Target: putative HD phosphohydrolase family protein (the sequence may be one domain of it): MRQMLAALATRGVLTPALALAVWGHDLVYDPRAADNEARSAEVFGAWLAAQGADPALREQVTALILATRHTDPPHTCEEALLVDADLSILGASTSAFDAYDRAIRQEYAHVPWPLYREGRRRVLEGFLERGILYHTPEFALLDVPARLNLRRALQKLH
Starting design, a minibinder of 85 residues: QSFKELILKFAKKVLDIIKHTSDEDEIQEKLRELFEEFLKIMDNEDESESSSYYRRFGRKFFYYFFHGGSSSSSSSSFFDFDFSN

Predicted complex (target, then binder):
Amino acid sequence: MRQMLAALATRGVLTPALALAVWGHDLVYDPRAADNEARSAEVFGAWLAAQGADPALREQVTALILATRHTDPPHTCEEALLVDADLSILGASTSAFDAYDRAIRQEYAHVPWPLYREGRRRVLEGFLERGILYHTPEFALLDVPARLNLRRALQKLH
Amino acid sequence: QSFKELILKFAKKVLDIIKHTSDEDEIQEKLRELFEEFLKIMDNEDESESSSYYRRFGRKFFYYFFHGGSSSSSSSSFFDFDFSN
Repeated sequence: MRQMLAALATRGVLTPALALAVWGHDLVYDPRAADNEARSAEVFGAWLAAQGADPALREQVTALILATRHTDPPHTCEEALLVDADLSILGASTSAFDAYDRAIRQEYAHVPWPLYREGRRRVLEGFLERGILYHTPEFALLDVPARLNLRRALQKLH
Repeated sequence: QSFKELILKFAKKVLDIIKHTSDEDEIQEKLRELFEEFLKIMDNEDESESSSYYRRFGRKFFYYFFHGGSSSSSSSSFFDFDFSN
């Protein structure tokens, strides 16, 4: 959340809809669920309606939250900005990325190393196999640092 | 004050800005000020909450790649593995 807001704000692209989407997209979190973004969009969308938010804004924010699934290519400029901001940690400094990578292992400490290693390798290779990692010119400078970080993390898995 | 309550507090402030402000440059300035206020609060919070956010982010992508992560947003899991204990 802090990382995403900072990434959008420092690039001069933070809008009301993007800010609402960033704050709303993690509202519902169950570590065992695959539908956290859908549930967050549903709960936050209902909250926006209860606050009297314009229906067009509610639809816009809902679509933005669902874009953070990273399952489909972004359909709008705002979706692309949000998706890129969500991935901005990949292109962070070496120390920030390595801290993030260690935090992932800590979270999955109960998973046996061979299973964790295989799953993590698939994630990292999935990012590296993309022809386009960042969709917007505002985030394009992160591509090279992100790929270096991803390759370094992959090598640590052996 | 729970982190969820903090999220909704800031979300409501955004709604108030757009309700009372129509000038795009003024909206941008107020959003920047609101973000700086949020960062100040985050800097005073326990580091464990910030670490939890990064872990949630990583878990999201771990799940999506294990579940196939394709165009099917409502499909059943392709891997029936329980990551919780």

The structures and binding effects described here are plausible, but all of them are computed predictions and none has been measured.

## Design 1: A11S, Y64N, F65E

The starting design was the first reference. In its helix 1, Ala11 sat against target Phe44 and Trp47. In helix 3, Tyr64 hydrogen-bonded to target Glu37 and also touched Arg69, while Phe65 lay on target Val123. The mutations A11S, Y64N and F65E made all three positions more polar.

This design was superior by the score, and all three mutations were carried forward. Ser11 kept both aromatic neighbors and Glu65 stayed on Val123, but Asn64 only grazed Arg69. With contacts mostly kept or lost, the interface itself does not explain the predicted gain.

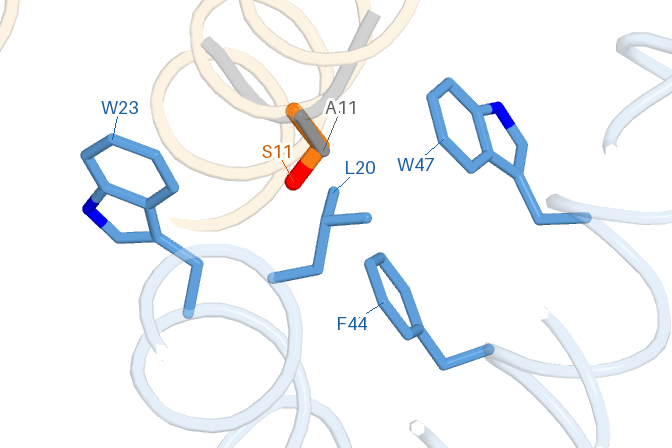
Binder mutation A11S near target residues Leu20, Trp23, Phe44 and Trp47, with the old side chain gray, the new one orange and the target's residues blue. Only one of the repeated predictions is pictured each time, with dashes for its possible hydrogen bonds; some don't hold up in repeat predictions, and the text doesn't count them.

## Design 2: K4V, R56K, F83S

Lys4, in helix 1, touched target Leu27, and Arg56, in helix 3, lay against target Tyr29. Phe83, in helix 4, reached target Tyr108, His110 and Val111. K4V removed a charge, R56K preserved one, and F83S replaced a large aromatic ring with a small polar group.

Predicted affinity was essentially unchanged, so the reference stayed as it was. Val4 and Lys56 held on to their predecessors' partners, whereas Ser83 had no lasting contact. The aromatic contacts of Phe83 were probably peripheral, since losing them cost nothing visible in the prediction.

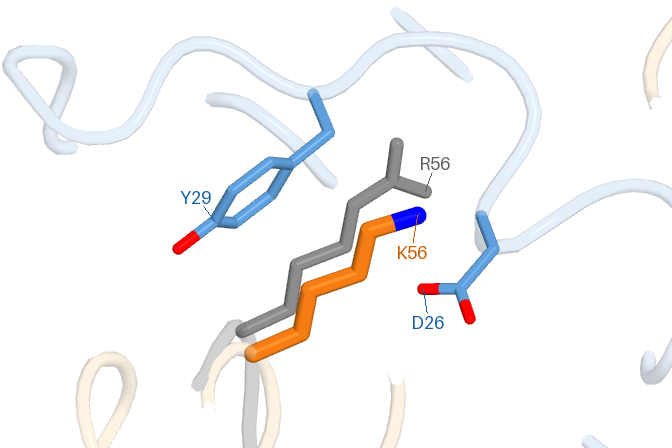
Binder mutation R56K near target residues Asp26 and Tyr29.

## Design 3: I27A, Y54V, G58A

Ile27, in helix 2, rested on target Pro16. In helix 3, Tyr54 contacted target Ile89, Ala99, Tyr100 and Ala103, and Gly58 brushed Tyr100 and Ile104. I27A and Y54V shortened their side chains, while G58A added a methyl group.

The modelled interface deteriorated, and the mutations were dropped. Ala27 lost Pro16, Val54 was left with a marginal contact to Ala103, and the binder shifted on the target. The smaller side chains at 27 and 54 may have given up too much nonpolar contact together, but the design does not show which mutation mattered most.

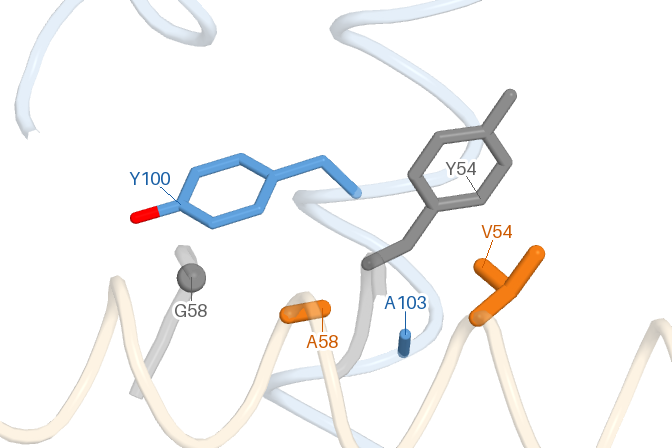
Binder mutations Y54V and G58A near target residues Tyr100 and Ala103, with the old binder laid onto the new pose.

## Design 4: I18H, D82E, F83A

Ile18, toward the end of helix 1, touched target Pro16. In helix 4, Asp82 had no lasting partner and Phe83 contacted target Tyr108, His110 and Val111. The mutations were I18H, D82E and F83A.

By the score, this design was neither superior nor inferior to the reference, which was retained. His18 kept Pro16 and added target Leu57, Glu82 reached His110, and Ala83 made no steady contact. The new contacts may simply have offset the lost ones.

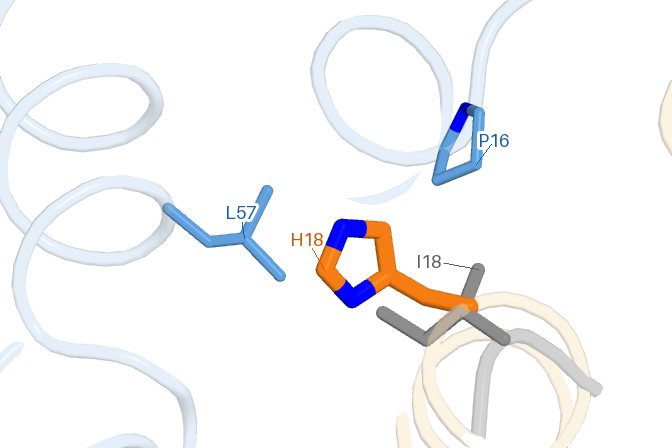
Binder mutation I18H near target residues Pro16 and Leu57.

## Design 5: R55Q, F62L, F78Y

Arg55, in helix 3, formed a salt bridge with target Glu107. On the same helix, Phe62 was surrounded by target Ile104, Tyr108, Tyr116, Gly119, Arg120 and Val123. Phe78, in helix 4, touched target Leu115. R55Q removed a charge, F62L an aromatic ring, and F78Y added a hydroxyl.

The modelled interface neither improved nor deteriorated, and the reference remained. Gln55 still touched Glu107, without the salt bridge, and added Ala103. Leu62 kept Tyr108, Arg120 and Val123, while Tyr78 lost Leu115. Leucine was probably still nonpolar enough to serve at position 62.

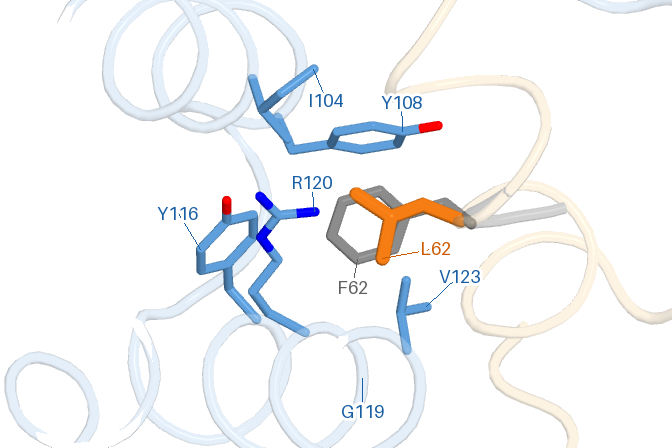
Binder mutation F62L near target residues Ile104, Tyr108, Tyr116, Gly119, Arg120 and Val123.

## Design 6: V14W, R56F, N64Y

Val14, in the middle of helix 1, lay against target Pro16, Leu20 and Trp23. Arg56 touched target Tyr29, and Asn64 grazed target Arg69. V14W, R56F and N64Y each introduced a large aromatic side chain.

Predicted affinity was far lower, and none of the three was kept. Trp14 retained its neighbors and gained a hydrogen bond to the backbone of Pro16, Phe56 moved onto target Asp26, and Tyr64 met His70. The whole binder nevertheless shifted. Added bulk is a plausible cause, although the mutations cannot be separated.

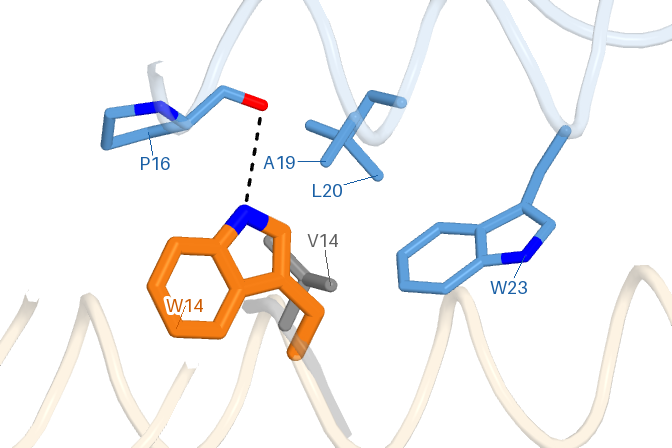
Binder mutation V14W near target residues Pro16, Ala19, Leu20 and Trp23.

## Design 7: I18L, F62Q, Y63H, F79K

Ile18 again faced target Pro16, and Phe62 its broad group of neighbors from Ile104 to Val123. Tyr63, also in helix 3, touched target Ala34, and Phe79, in helix 4, had marginal contacts with Tyr108, Val111 and Leu115. The mutations were I18L, F62Q, Y63H and F79K.

The score put this design level with the reference, which was not replaced. Leu18 kept Pro16. Gln62 touched fewer residues but hydrogen-bonded to Arg120 and to the backbone of Gly119, His63 made only slight contacts, and Lys79 made none that lasted. At position 62, polar bonding may have compensated for the lost aromatic contact.

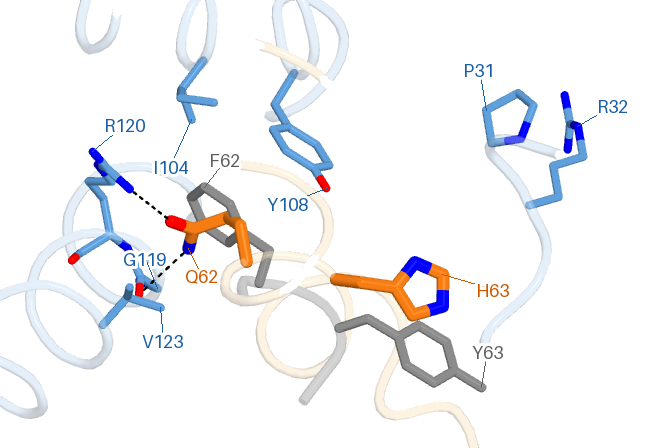
Binder mutations F62Q and Y63H near target residues Pro31, Arg32, Ile104, Tyr108, Gly119, Arg120 and Val123.

## Design 8: I7K, F10L, D82M

In helix 1, Ile7 touched target Met1, Trp23 and Leu27, and Phe10 lay on target Trp23. Asp82 had no steady partner. The mutations were I7K, F10L and D82M.

No meaningful change in predicted affinity followed, and the reference stood. Lys7 kept all three neighbors and formed a salt bridge with target Asp26, Leu10 stayed on Trp23, and Met82 found Val111. Elsewhere, contacts from Phe3, Gln28 and Tyr53 were lost, which may have cancelled any benefit of the new charge pair.

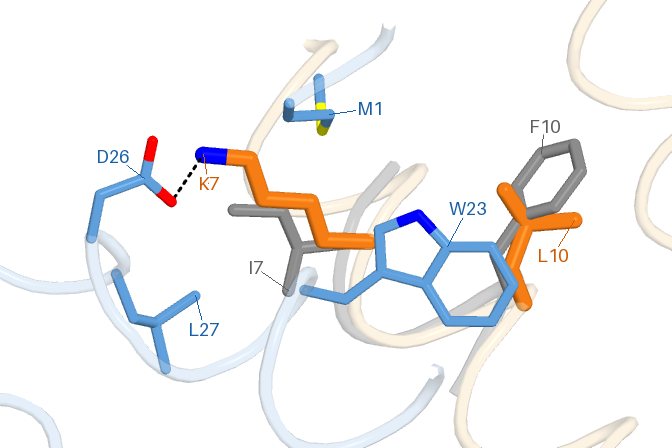
Binder mutations I7K and F10L near target residues Met1, Trp23, Asp26 and Leu27.

## Design 9: S51L, R59N, F61M, F78M

Three of these mutations were in helix 3. Ser51 grazed target Ala103, Arg59 touched Pro31 and formed a salt bridge with Glu107, and Phe61 sat among His70, Leu87 and Phe127. Phe78 in helix 4 contacted Leu115. The mutations were S51L, R59N, F61M and F78M.

The modelled interface was about as good as before, so the reference was unchanged. Met61 preserved all three contacts, consistent with a site that accepts a large nonpolar side chain with or without a ring. Asn59 exchanged the salt bridge for a hydrogen bond to target Tyr108, Leu51 made only light contacts, and Met78 moved to Gly119.

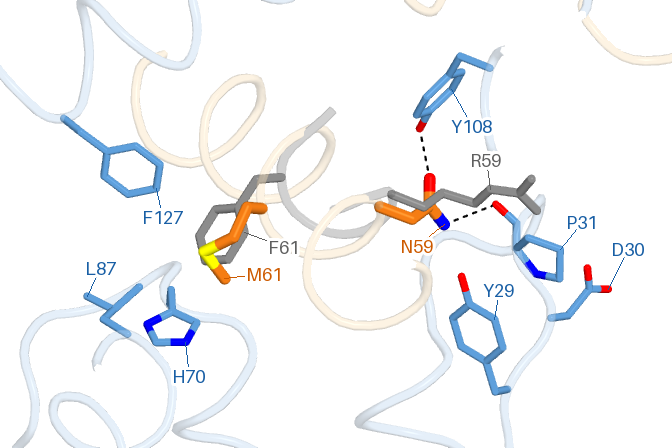
Binder mutations F61M and R59N near target residues Tyr29, Asp30, Pro31, His70, Leu87, Tyr108 and Phe127.

## Design 10: F66Y, S71N, F78I

Phe66, near the end of helix 3, touched target Gly119 and Arg122. Ser71, in the following loop, touched nothing steadily, and Phe78 contacted target Leu115. The mutations were F66Y, S71N and F78I.

This design matched the reference by the score and did not displace it. Tyr66 lost its contacts, Asn71 gained none, and Ile78 stayed on Leu115. These positions probably contribute little to the predicted binding.

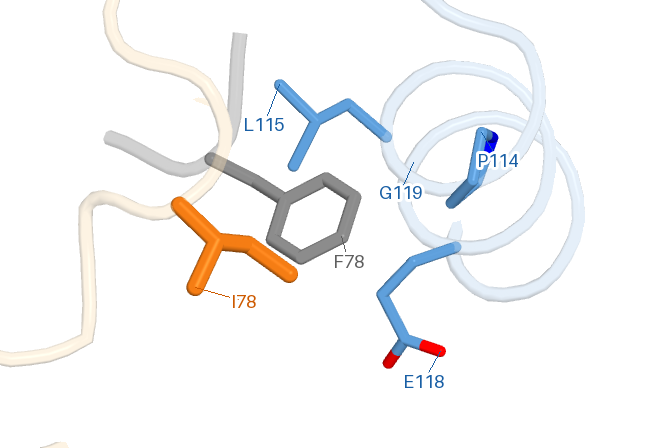
Binder mutation F78I near target residues Pro114, Leu115, Glu118 and Gly119.

## Design 11: Q28V, R56H, F78H

Gln28, in helix 2, hydrogen-bonded to the backbone of target Leu14. Arg56 lay on target Tyr29, and Phe78 on Leu115. Q28V removed the polar group, while R56H and F78H introduced histidines.

Predicted affinity held steady, and the reference was kept. Val28 lost its contact, His56 remained on Tyr29, and His78 only skimmed Arg122. Glu65 gained a salt bridge with target Arg122, which may have helped balance the lost hydrogen bond.

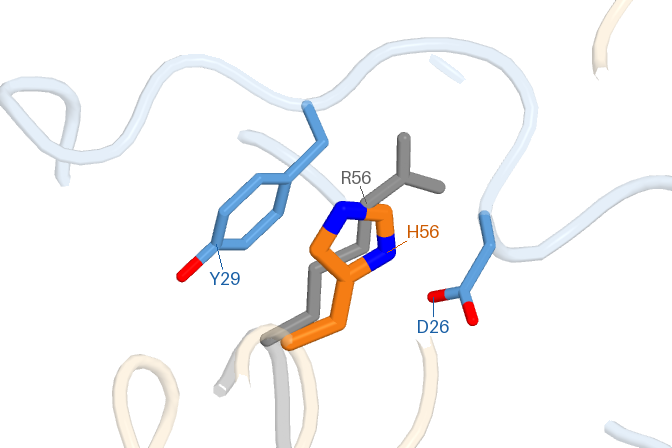
Binder mutation R56H near target residues Asp26 and Tyr29.

## Design 12: V14T, Y54T, F78L, F83Y

Val14 touched target Pro16, Leu20 and Trp23. Tyr54 reached Ile89, Ala99, Tyr100 and Ala103, Phe78 touched Leu115, and Phe83 contacted Tyr108, His110 and Val111. The mutations were V14T, Y54T, F78L and F83Y.

By the score, nothing separated this design from the reference, which stayed in place. Thr14 lost Trp23 but kept the other two residues, Thr54 kept only Ala103, Leu78 held Leu115, and Tyr83 lost its partners. Threonine is close to valine in size, which may be why position 14 tolerated it.

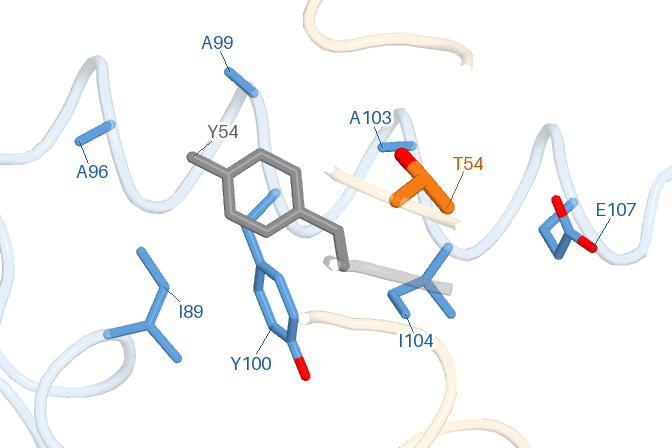
Binder mutation Y54T near target residues Ile89, Ala96, Ala99, Tyr100, Ala103, Ile104 and Glu107.

## Design 13: S50D, F62H, F78I, D82M

Ser50, at the start of helix 3, had no lasting target contact, and neither did Asp82 in helix 4. Phe62 was packed among Ile104, Tyr108, Tyr116, Gly119, Arg120 and Val123, and Phe78 touched Leu115. The mutations were S50D, F62H, F78I and D82M.

The modelled interface improved, and all four mutations entered the reference. Asp50 formed a salt bridge with target Arg2. His62 kept four of its six neighbors and hydrogen-bonded to Arg120, while Ile78 and Met82 made no steady contact. The new opposite charge beside Arg2 is a reasonable explanation, but the mutations were not tested separately.

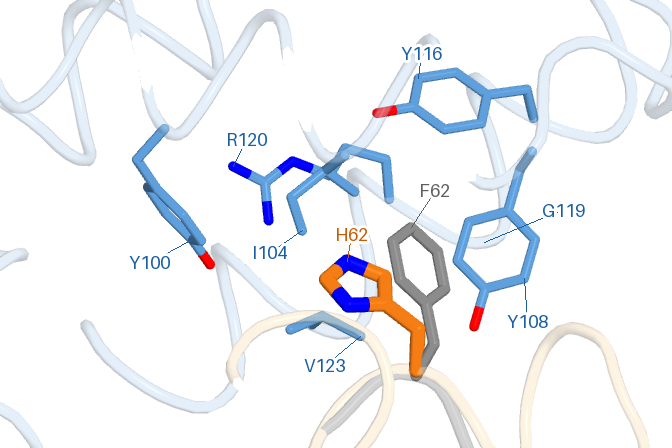
Binder mutation F62H near target residues Tyr100, Ile104, Tyr108, Tyr116, Gly119, Arg120 and Val123.

## Design 14: L15I, S51T, F81A

Leu15, in helix 1, contacted target Trp47, Leu48 and Gln51. Ser51 grazed Ala103, and Phe81, in helix 4, had no steady partner. The mutations were L15I, S51T and F81A.

The prediction hardly moved, and the reference was retained. Ile15 kept every contact, as might be expected from a side chain of equal size and similar nonpolar character. Thr51 made only light contacts, and Ala81 made none that lasted.

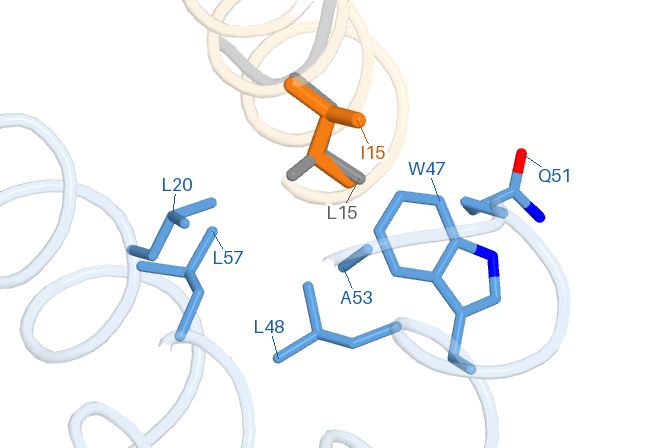
Binder mutation L15I near target residues Leu20, Trp47, Leu48, Gln51, Ala53 and Leu57.

## Design 15: F3L, L39R, F66L, F81Y

Phe3, near the start of helix 1, touched target Met1, and Leu39, in helix 2, grazed target Arg2. Phe66 now contacted Tyr108, Val111, Tyr116 and Gly119, while Phe81 remained free. The mutations were F3L, L39R, F66L and F81Y.

Predicted affinity was neither higher nor lower to any real degree, so the reference persisted. Leu3 kept Met1, Leu66 kept Tyr108 and Gly119, and Tyr81 stayed free. Arg39 lay against Arg2, a pairing of like charges that offers no obvious advantage.

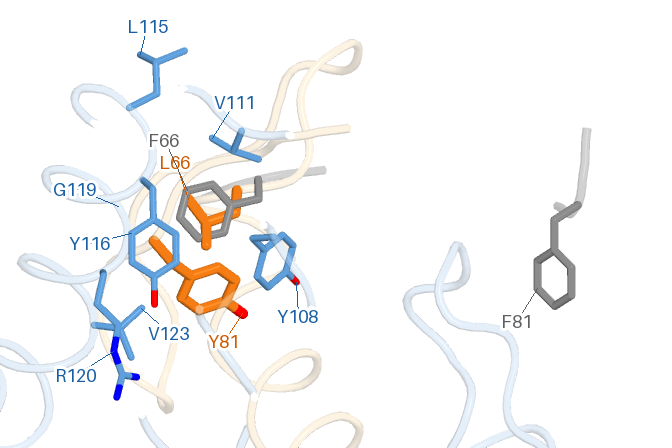
Binder mutations F66L and F81Y near target residues Tyr108, Val111, Leu115, Tyr116, Gly119, Arg120 and Val123.

## Design 16: V14E, I18V, I78N

Val14 still faced target Pro16, Leu20 and Trp23, and Ile18 faced Pro16. Ile78 had no steady contact. V14E introduced a charge, I18V trimmed a nonpolar side chain, and I78N added a polar one.

This design was inferior by the score, and its mutations were discarded. Glu14 and Val18 kept the old contacts, and Asn78 gained none. A negative charge among largely nonpolar target residues is a likely problem, though the other two mutations cannot be excluded.

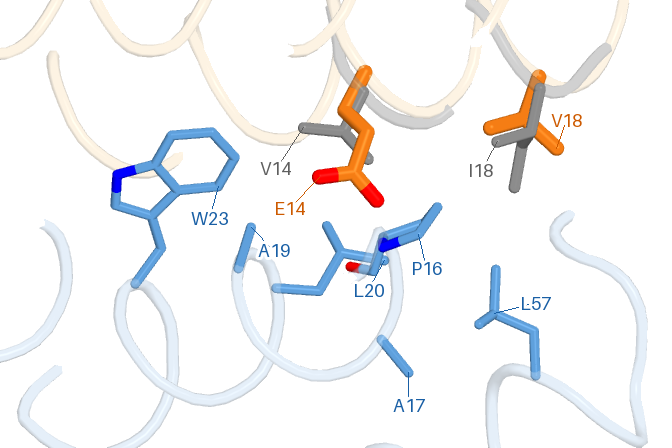
Binder mutations V14E and I18V near target residues Pro16, Ala17, Ala19, Leu20, Trp23 and Leu57.

## Design 17: I7K, F38Y, F57L

Ile7 touched target Met1 and Trp23. Phe38, in helix 2, contacted Met1, Leu5 and Trp23, and Phe57, in helix 3, met Asp86, Leu87, Ile89 and Tyr100. The mutations were I7K, F38Y and F57L.

Predicted affinity was higher, and all three mutations were carried forward. Lys7 contacted Leu27 as well and formed a salt bridge with target Asp26. Tyr38 kept Leu5 and Trp23, while Leu57 kept only Tyr100. The charge pair may have contributed, but I7K had brought no gain in its earlier combination, so the cause remains open.

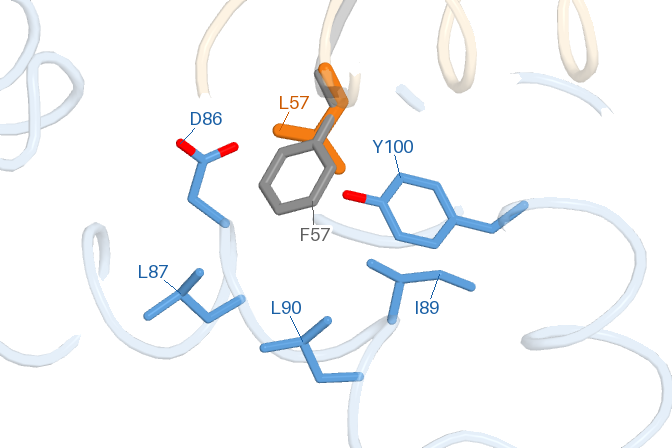
Binder mutation F57L near target residues Asp86, Leu87, Ile89, Leu90 and Tyr100.

## Design 18: K7I, L34V, Y53F

Lys7 now held its salt bridge with target Asp26, along with contacts to Met1, Trp23 and Leu27. Leu34, in helix 2, grazed Trp23. Tyr53, in helix 3, touched Met1 and Met4 and hydrogen-bonded to Asp86. The mutations were K7I, L34V and Y53F.

The modelled interface was of equal quality, and the reference was left alone. Ile7 kept the nonpolar contacts but not the salt bridge, Val34 behaved like leucine, and Phe53 kept only Met4. Neither lost polar interaction appears decisive, perhaps because the nonpolar contacts around them largely remained.

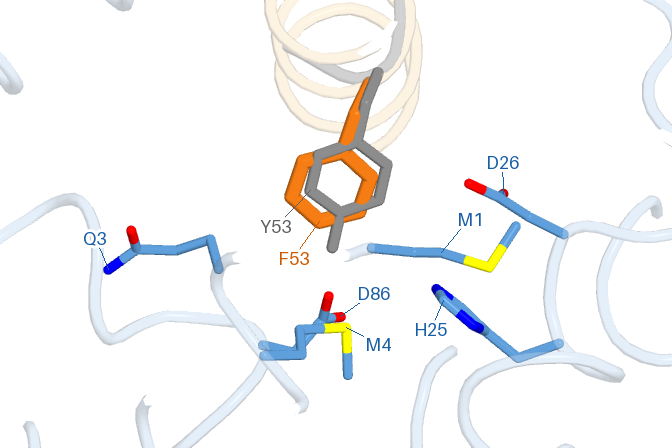
Binder mutation Y53F near target residues Met1, Gln3, Met4, His25, Asp26 and Asp86.

## The best design

Design 17 was the overall best, and by the score it was far superior to the starting design. It carried I7K, A11S, S50D, F38Y, F57L, F62H, Y64N, F65E, F78I and D82M.

Final design: QSFKELKLKFSKKVLDIIKHTSDEDEIQEKLRELFEEYLKIMDNEDESEDSSYYRRLGRKFHYNEFHGGSSSSSSSSIFDFMFSN

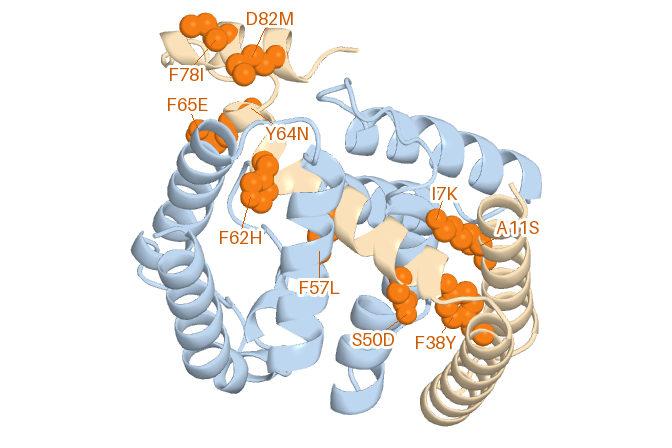
The whole final complex, with the target pale blue, the binder pale orange, and the side chains that differ from the starting design shown as orange spheres.

## What this target wants from a binder

The predictions favor a mostly nonpolar face on helix 1. Its center is position 14, against target Pro16, Leu20 and Trp23, where a compact side chain such as valine or threonine was suitable. Tryptophan and glutamate there both appeared in designs that fared worse, so bulk and charge are best avoided, with the caution that other mutations accompanied each. Leucine or isoleucine suited position 15, near target Trp47 and Leu48. Position 7 accepted isoleucine or lysine; lysine can pair with target Asp26, but its benefit was not isolated.

On helix 2, Ile27, Leu31, Phe35 and Tyr38 supply nonpolar and aromatic contacts to the same side of the target. Shrinking Ile27 together with Tyr54 and altering Gly58 accompanied a predicted loss, although threonine at 54 was tolerated in another combination.

Near target Arg2, acidic side chains look suitable: Asp43 and Asp50 both form salt bridges with it in the final model. On helix 3, position 61 favors a large nonpolar side chain, and position 62 accepted phenylalanine, leucine, glutamine or histidine. At position 56, arginine, lysine and histidine all served, while phenylalanine occurred in the design that fell furthest. Arg59 makes many contacts, yet asparagine was tolerated there.

Helix 4 seems to matter least, as many changes at 78, 81 and 83 had no visible effect. More contacts did not reliably mean a better prediction, so a new mutation is best tested alone before it is credited.